Biochemist: The target is a DUF5067 domain-containing protein from Staphylococcus.

Target sequence: MKKGIVLIMMSLLLVACGNSEDKGKEKAEKPTKENTTETLKLSDAEQYKPEGEFKGKHYETKKFKVDFQKMSRVEMTGFDNKKFQAIVIGYEVTNKSDEKISAIDAWIKGFNIYQEVDGKAKELEVTPLLDDSHKSEYDMLSDKKIKKGGKYKAMILFKLENTSDPIIIEGTNENHESLGKQKFKLEAFNDGKF

Starting nanobody, numbered sequentially along the chain: EVQLVESGGGLVQPGGSLRLSCAASGRTSSIYVMAWFRQAPGQEREFVAGINVLQGSTLYADSVRGRFTNSRDNSKNTLYLQMNSLRAEDTAVYYCAAVLLGDGSGSNNPKDMLYWGQGTLVTVSS

Folding the sequences together gives this model.
Amino acid sequence: MKKGIVLIMMSLLLVACGNSEDKGKEKAEKPTKENTTETLKLSDAEQYKPEGEFKGKHYETKKFKVDFQKMSRVEMTGFDNKKFQAIVIGYEVTNKSDEKISAIDAWIKGFNIYQEVDGKAKELEVTPLLDDSHKSEYDMLSDKKIKKGGKYKAMILFKLENTSDPIIIEGTNENHESLGKQKFKLEAFNDGKF
Amino acid sequence: EVQLVESGGGLVQPGGSLRLSCAASGRTSSIYVMAWFRQAPGQEREFVAGINVLQGSTLYADSVRGRFTNSRDNSKNTLYLQMNSLRAEDTAVYYCAAVLLGDGSGSNNPKDMLYWGQGTLVTVSS
């Protein structure tokens, strides 16, 4: 029995038991329609998969979708007048549920982002857009609520730890279960100005 | 749509300490950066210290690093600046600032999302 992995580990398990395995169960799994849905390997206890998916630049759960549409690097001048490098991700959120969410809510609920520095994952710091802005199809960091069926384009920026190591983005669902990690070389952040 | 009120300024001798407070009200759930700036007479306003409310990380100007400490009380929406080892050049009006998340009005200008308090005077003098 496995319950998810670190953060991860906890979220899966709510099925919780151990030694056992599992047997447990939960609900029915039985039907017998002759197709593969009824095979043993489709039982929840034996083939558990977290709800949702994160592949490439597409994230989707029952509650909402996120598509990464534009990824760029930018140099900015901080409040302390020092230059730093950041990545910017333009993403579109589609709300599929009755719960109103914002683009920043979707990011926080759906993703963790790191840079792999010296073999260790270091969580990246979100930063505001600090240079004079210009018109863009992507709104800077917004908490505007999106209606069911609505779509919204936002950008989010992260300060880089360095300019050579790759970026790791992990998708997560509402139960804090991992939907997998996507690794992007910094060269992938080359879509130009926002 | 957010109001910021500073307090705690005053007159102090070199080497002394002060603690500034900035109380936020209004649309406080949308704040994602809070910061201190200062402006001495005849000077431009300069950054002193900031905190990322979403992640808790802090940034300090080189001139105050090691002497000033920024902290926040989430339950009171209050930002603090503990100032130790004060010097004459720290004399300034200190302003609290907040950067809010956008409300979807279409502006991507940081200046439209940046809010300021009225300031509190710190005088460091013998």
């Amino acid at each position: 029995m496995k319950k998810g992995i670190v953060l991860i580990m906890m979220s899966l398990l709510l099925v919780a038991c151990g030694n056992s395995e599992d047997k447990g169960k939960e609900k029915a799994e039985k039907p017998t329609k002759e197709n593969t849905t009824e095979t043993l390997k489709l039982s929840d206890a034996e083939q558990y998969k977290p709800e949702g998916e994160f592949k490439g630049k597409h994230y989707e759960t029952k509650k909402f979708k996120v598509d990464f549409q534009k990824m760029s690097r930018v140099e900015m001048t901080g409040f302390d007048n020092k230059k730093f490098q950041a990545i910017v991700i333009g993403y579109e959120v589609t709300n599929k549920s009755d719960e109103k969410i914002s683009a920043i809510d979707a990011w926080i609920k759906g993703f963790n982002i790191y840079q792999e520095v010296d073999g260790k994952a270091k969580e990246l710091e979100v930063t505001p857009l600090l240079d004079d802005s210009h018109k863009s199809e992507y709104d800077m960091l917004s908490d505007k609520k999106i209606k069911k069926g609505g779509k919204y384009k936002a950008m989010i920026l992260f300060k880089l730890e360095n300019t050579s190591d790759p970026i790791i983005i992990e998708g997560t669902n509402e139960n804090h279960e991992s939907l997998g990690k996507q690794k992007f070389k910094l060269e992938a952040f080359n879509d130009g100005k926002f | 749509e957010v109001q910021l009120v500073e307090s705690g300024g005053g007159l102090v001798q070199p080497g002394g300490s002060l603690r500034l407070s900035c109380a936020a009200s209004g649309r406080t759930s949308s704040i994602y950066v809070m910061a201190w700036f200062r402006q001495a007479p005849g000077q431009e306003r300069e950054f002193v210290a900031g905190i990322n409310v979403l992640q808790g990380s802090t940034l300090y100007a080189d001139s105050v690093r090691g002497r000033f400490t920024n902290s926040r009380d989430n339950s009171k929406n209050t930002l603090y600046l503990q100032m130790n080892s004060l010097r004459a050049e720290d004399t300034a009006v200190y302003y609290c600032a907040a950067v809010l998340l956008g409300d979807g009005s279409g502006s991507n200008n940081p200046k439209d999302m940046l809010y300021w308090g009225q300031g509190t005077l710190v005088t460091v003098s013998s």

Structural biologist: All structures and binding effects here are model predictions, so experiments might show something different.

Biochemist: The first design is Y32L in CDR1, where the tyrosine rests against target T127, P128 and L141. How does it fare?

Structural biologist: It comes out ahead in the prediction and becomes the parent. Leucine keeps target P128, while binder P110 gains target D131. A compact hydrophobic side chain may fit beside the proline more easily than a ring.

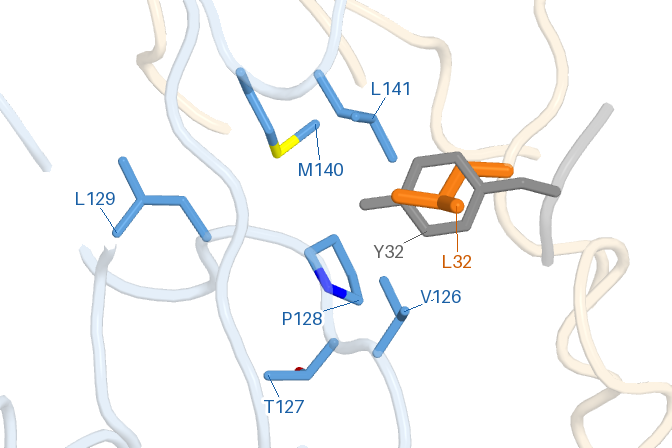
Y32L near target T127, P128 and L141, with the old side chain gray, the new one orange and target residues blue. Dashes in these pictures mark polar contacts in a single prediction; only those that persist from model to model count as bonds in the text.

Biochemist: What about L32T, replacing that leucine on target P128?

Structural biologist: The modelled interaction gets much weaker. Threonine only grazes P128, and CDR3 loses contacts with target D139 and M140. It is probably too short and polar for this patch.

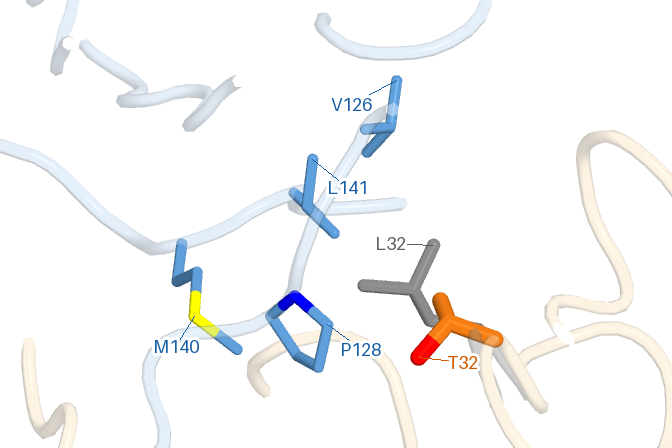
L32T with target V126, P128, M140 and L141.

Biochemist: Neighboring binder V33 also leans on target P128. What does V33D do?

Structural biologist: It is expected to reduce affinity sharply. Aspartate hardly reaches the proline, and burying a charge beside that nonpolar ring is likely costly.

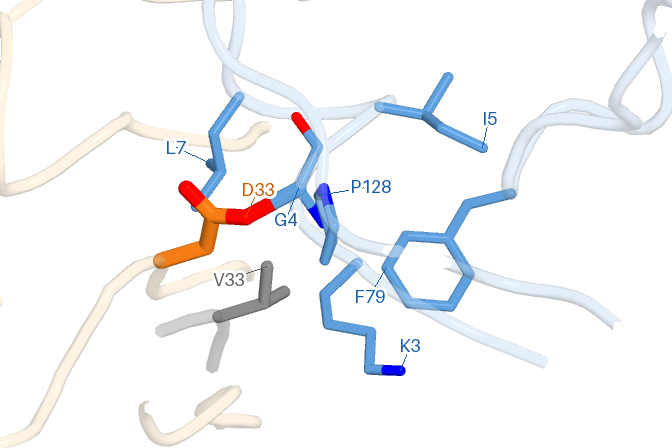
V33D with target residues including F79 and P128.

Biochemist: In CDR3, the backbone of G104 hydrogen-bonds to target D139 and Y152. And with G104Y?

Structural biologist: That is a poorer predicted binder. Both bonds disappear, and tyrosine merely brushes target D139 and M140. The loop may need glycine's small size or flexibility here.

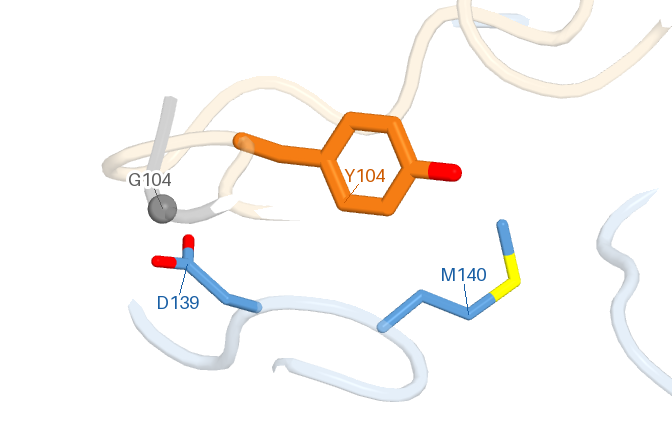
G104Y near target D139 and M140, with the old binder laid onto the new pose.

Biochemist: Next is V99Y/G102S in CDR3. V99 touches target F79 and P128, while the G102 backbone bonds to target M140 and S142.

Structural biologist: The pair is superior by the score and is carried forward. Y99 lies against target P128 and M140 and hydrogen-bonds to the L129 backbone. S102 touches target S142 and pairs backbone to backbone with M140, L141 and D143. These gains apparently outweigh bonds lost at binder G104 and G106, though neither replacement can be credited alone.

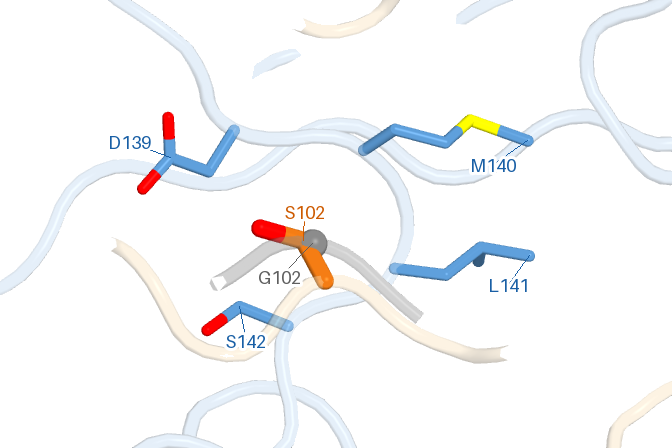
G102S with target D139, M140, L141 and S142.

Biochemist: N109 in CDR3 only skims target D132 and S133. How does N109P do?

Structural biologist: It falls behind the parent in the prediction. Proline barely reaches target S133, and binder S102 loses its backbone bond to target M140. Restricting the backbone may disturb other parts of the loop.

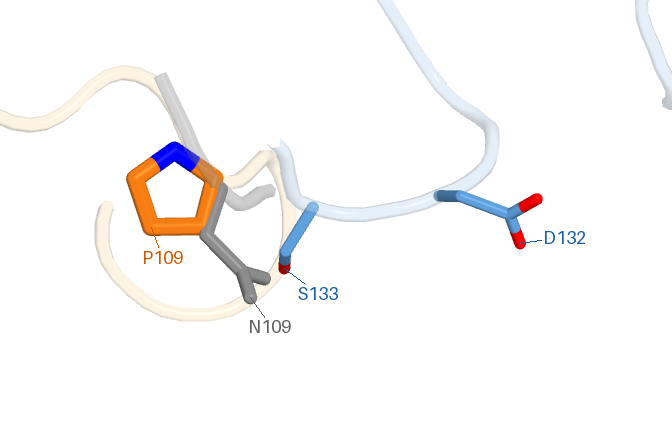
N109P with target D132 and S133.

Biochemist: Then R27I/L32D in CDR1. R27 forms a salt bridge with target D143, and L32 now contacts target P128 and L141.

Structural biologist: This design is far inferior by the score, and the model cannot place it reliably. Removing a salt bridge and putting charge on a hydrophobic patch could both hurt, but their effects can't be separated.

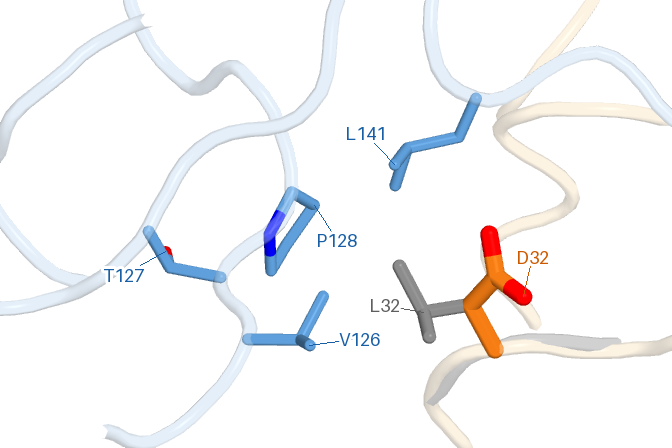
L32D laid onto the parent's pose, near target V126, T127, P128 and L141.

Biochemist: And L32N alone, at that same contact with target P128 and L141?

Structural biologist: Predicted binding is much weaker, again with no trustworthy pose. Asparagine is neutral and about leucine's size, which suggests that polarity itself is unwelcome here.

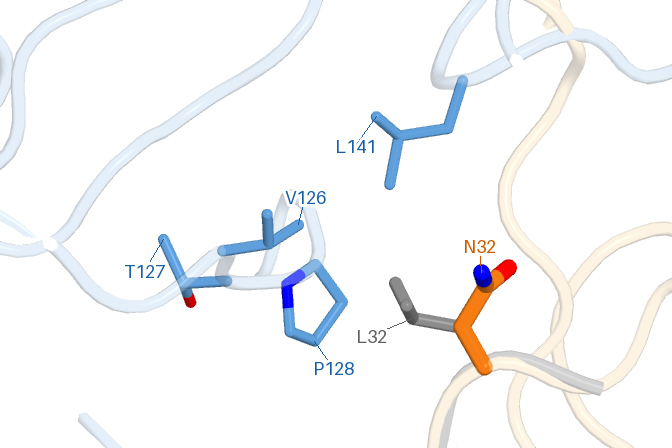
L32N laid onto the parent's pose, near target V126, T127, P128 and L141.

Biochemist: L101 in CDR3 sits against target L141 and D143. What happens with L101I?

Structural biologist: It is expected to enhance affinity, and this design becomes the parent. The pose shifts, isoleucine adds contacts with target S142 and helix residue I104, and binder S102 reaches target D139. Branching nearer the backbone seems to fit this site better.

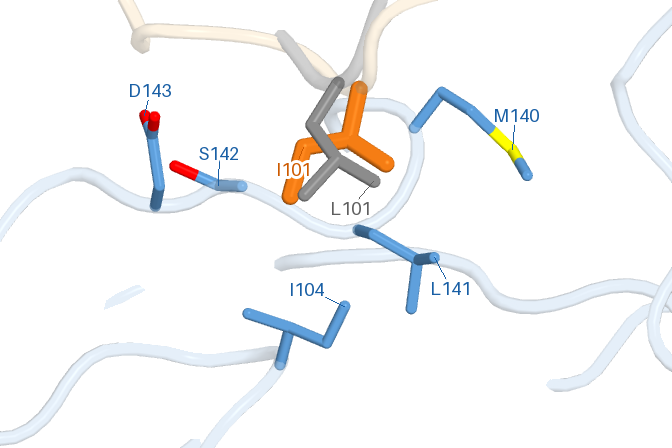
L101I with target I104 and M140 through D143.

Biochemist: R27Y/I101L replaces the arginine paired with target D143 and the isoleucine touching target I104 and L141 through D143.

Structural biologist: It comes out far behind in the prediction. Y27 offers target D143 a hydrogen bond in place of the salt bridge, and L101 loses target I104 and S142. Reverting position 101 undoes a predicted gain, and losing the charge pair probably adds to the cost.

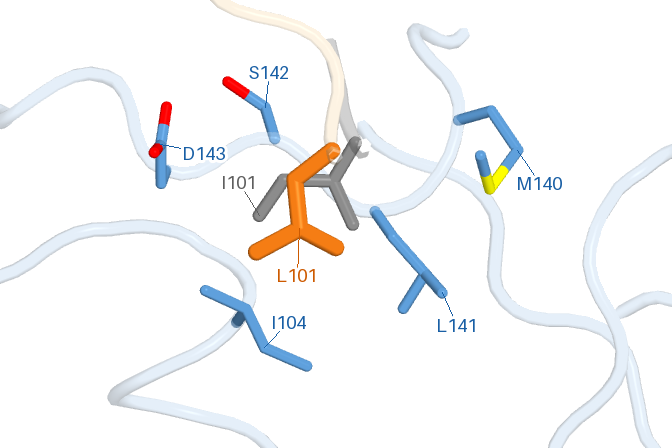
I101L with target I104 and M140 through D143.

Biochemist: G106 in CDR3 makes only glancing contact with target D139. What about G106H?

Structural biologist: The modelled interaction is essentially unchanged, so the parent stays. Histidine rests on D139 and hydrogen-bonds to it through both backbone and side chain. Those bonds may simply replace ones to water.

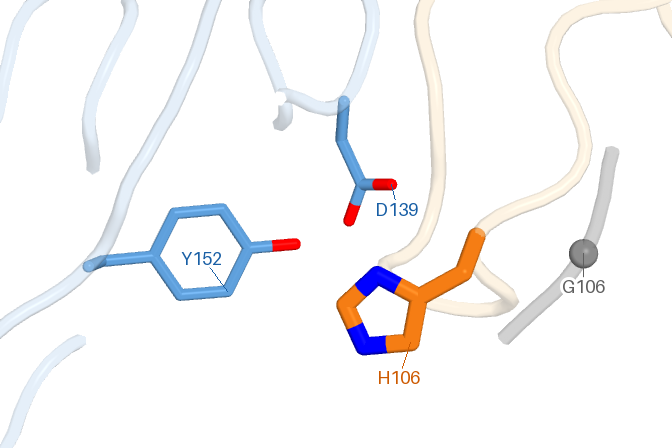
G106H near target D139 and Y152, with the old binder laid onto the new pose.

Biochemist: Now I101L/M113N in CDR3. I101 touches target I104 and L141 through D143, and M113 lies against target M140.

Structural biologist: The result is a poorer predicted binder. The pose moves, L101 loses target I104, and N113 scarcely meets M140. A short amide probably covers methionine poorly, but the reversion alone could explain the decline.

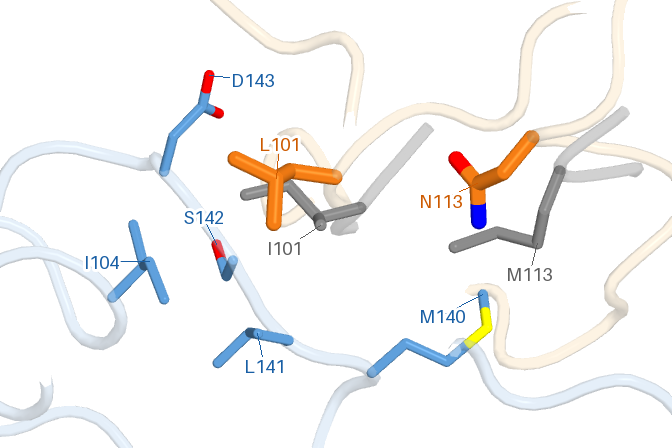
I101L/M113N with target I104 and M140 through D143.

Biochemist: L54I/I101L changes that same isoleucine along with CDR2's L54, which contacts target V126.

Structural biologist: It is inferior by the score. In a shifted pose, I54 leaves V126 and only brushes target I104 and I108, while L101 loses target I104 and S142. With the reversion present, the effect of L54I is uncertain.

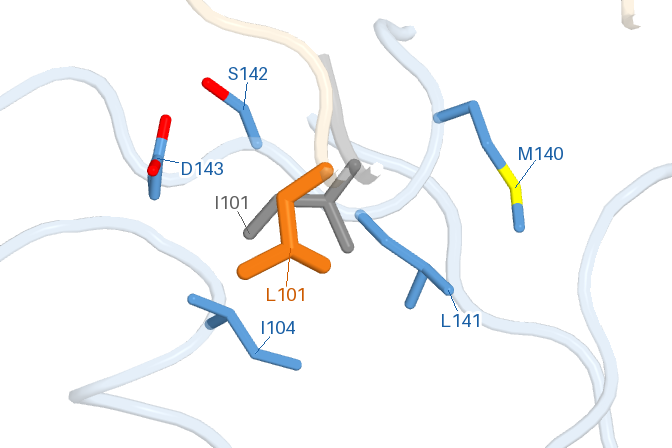
I101L with target I104 and M140 through D143.

Biochemist: What of Q55I/I101D? Q55 in CDR2 touches target E125 and hydrogen-bonds to the backbone of L124 and V126. I101 has its contacts around target L141.

Structural biologist: Expected affinity drops steeply, and no dependable pose emerges. Isoleucine cannot make glutamine's side-chain bonds, and aspartate would bring negative charge near target D143. Either could be responsible.

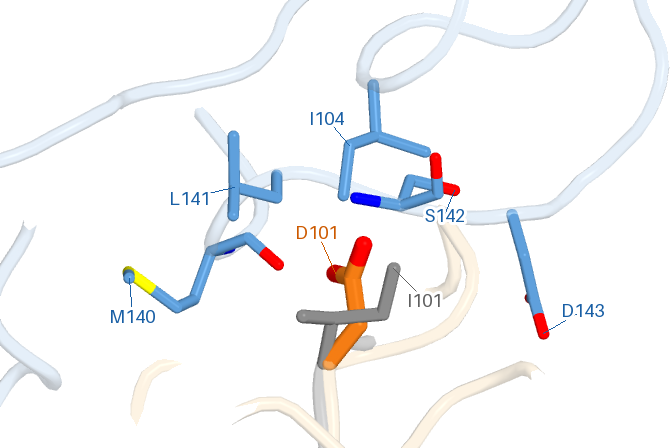
I101D laid onto the parent's pose, near target I104 and M140 through D143.

Biochemist: I101S/P110K alters that site again, plus CDR3's P110, which rests on target L130 and D131.

Structural biologist: The modelled interaction weakens greatly. S101 touches target L141 and bonds to its backbone but loses its other partners. K110 only grazes target L130, D131 and D132, forming no salt bridge. Lost nonpolar packing at either position is a plausible cause.

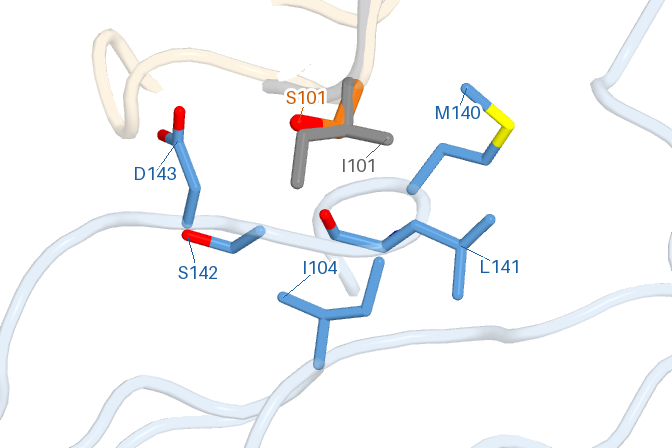
I101S with target I104 and M140 through D143.

Biochemist: Next, D103S/N108P in CDR3. D103 lightly touches target S142 through K144. Binder N108 contacts target L129 and D139 and hydrogen-bonds to the backbone of Y138 and M140.

Structural biologist: That lands far behind in the prediction. The pose shifts, S103 remains peripheral, and P108 makes no lasting contact. Losing the asparagine's bonds looks the likelier cause, though the pair doesn't isolate it.

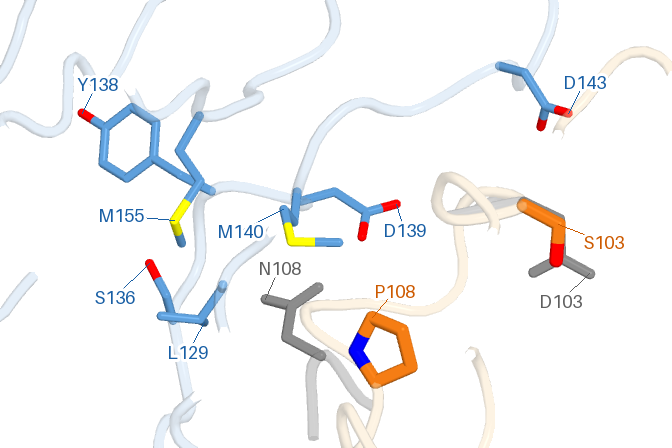
D103S/N108P with target residues including L129, Y138, M140 and D143.

Biochemist: What does N108Y alone do to that asparagine's hold on the backbone of target Y138 and M140?

Structural biologist: It is expected to reduce affinity. Tyrosine lies against target L129 and M140 but makes neither hydrogen bond, and binder M113 and L114 lose their contacts. Bulk apparently cannot substitute for a well-placed amide.

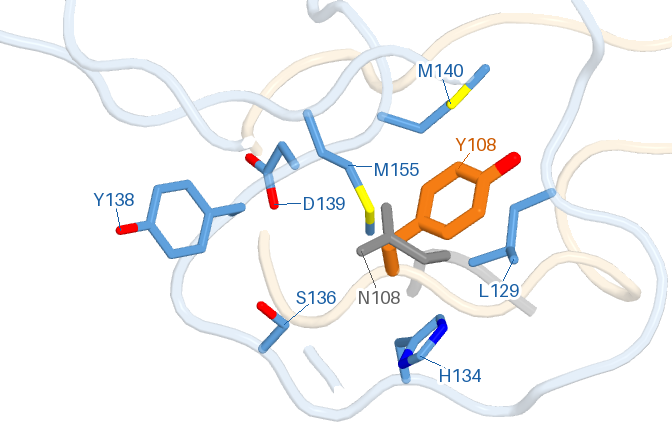
N108Y with target residues including L129, Y138, D139 and M140.

Biochemist: And L59I/I101L? L59 in CDR2 just grazes target D80, while I101 touches target I104 and L141 through D143.

Structural biologist: This is a poorer predicted binder than the parent. I59 has no stable contact, and L101 again loses target I104 and S142. The reversion may account for the whole difference.

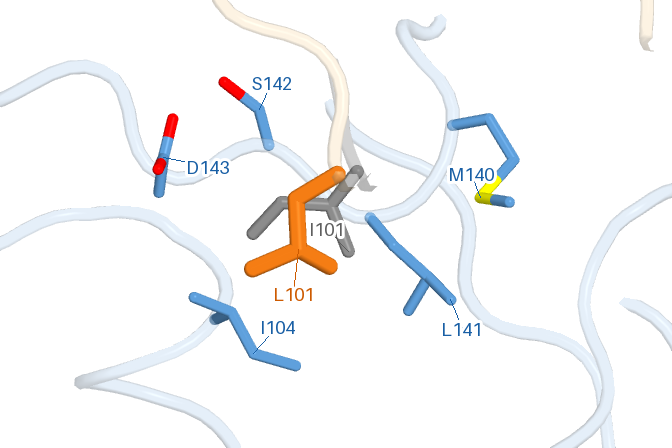
I101L with target I104 and M140 through D143.

Biochemist: Which design is best overall?

Structural biologist: Y32L/V99Y/G102S/L101I, a far better predicted binder than the start, with a confidently modelled interface.

Final sequence: EVQLVESGGGLVQPGGSLRLSCAASGRTSSILVMAWFRQAPGQEREFVAGINVLQGSTLYADSVRGRFTNSRDNSKNTLYLQMNSLRAEDTAVYYCAAYLISDGSGSNNPKDMLYWGQGTLVTVSS

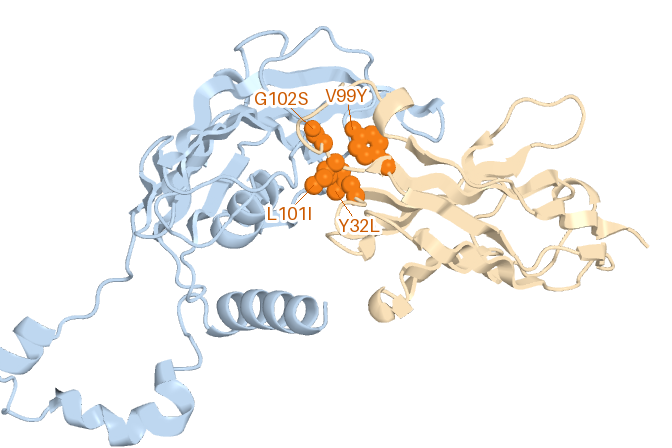
The final complex, with the target pale blue, the binder pale orange and side chains that differ from the start as orange spheres.

Biochemist: So what does this target want from a binder?

Structural biologist: The predictions favor hydrophobic cover around target P128, from binder L32 and V33, and isoleucine at binder 101 between target I104 and L141. They favor Y99 with S102, tested only together, and polar partners for exposed target backbone: binder S102 and N108 along Y138 through D143, and N52 and Q55 along L124 through V126.

The best model also keeps salt bridges from binder R27 to target D143 and binder D62 to target K82. Binder F37, F47 and L114 cover target F79, P110 meets target L130, and M113 meets target M140, though none of these contacts is tested alone.

The predictions argue against small polar residues at binder 32, aspartate at 33, tyrosine at 104 or 108, and proline at 109. Extra hydrogen bonds at the edge, as at binder 106, need not improve predicted binding.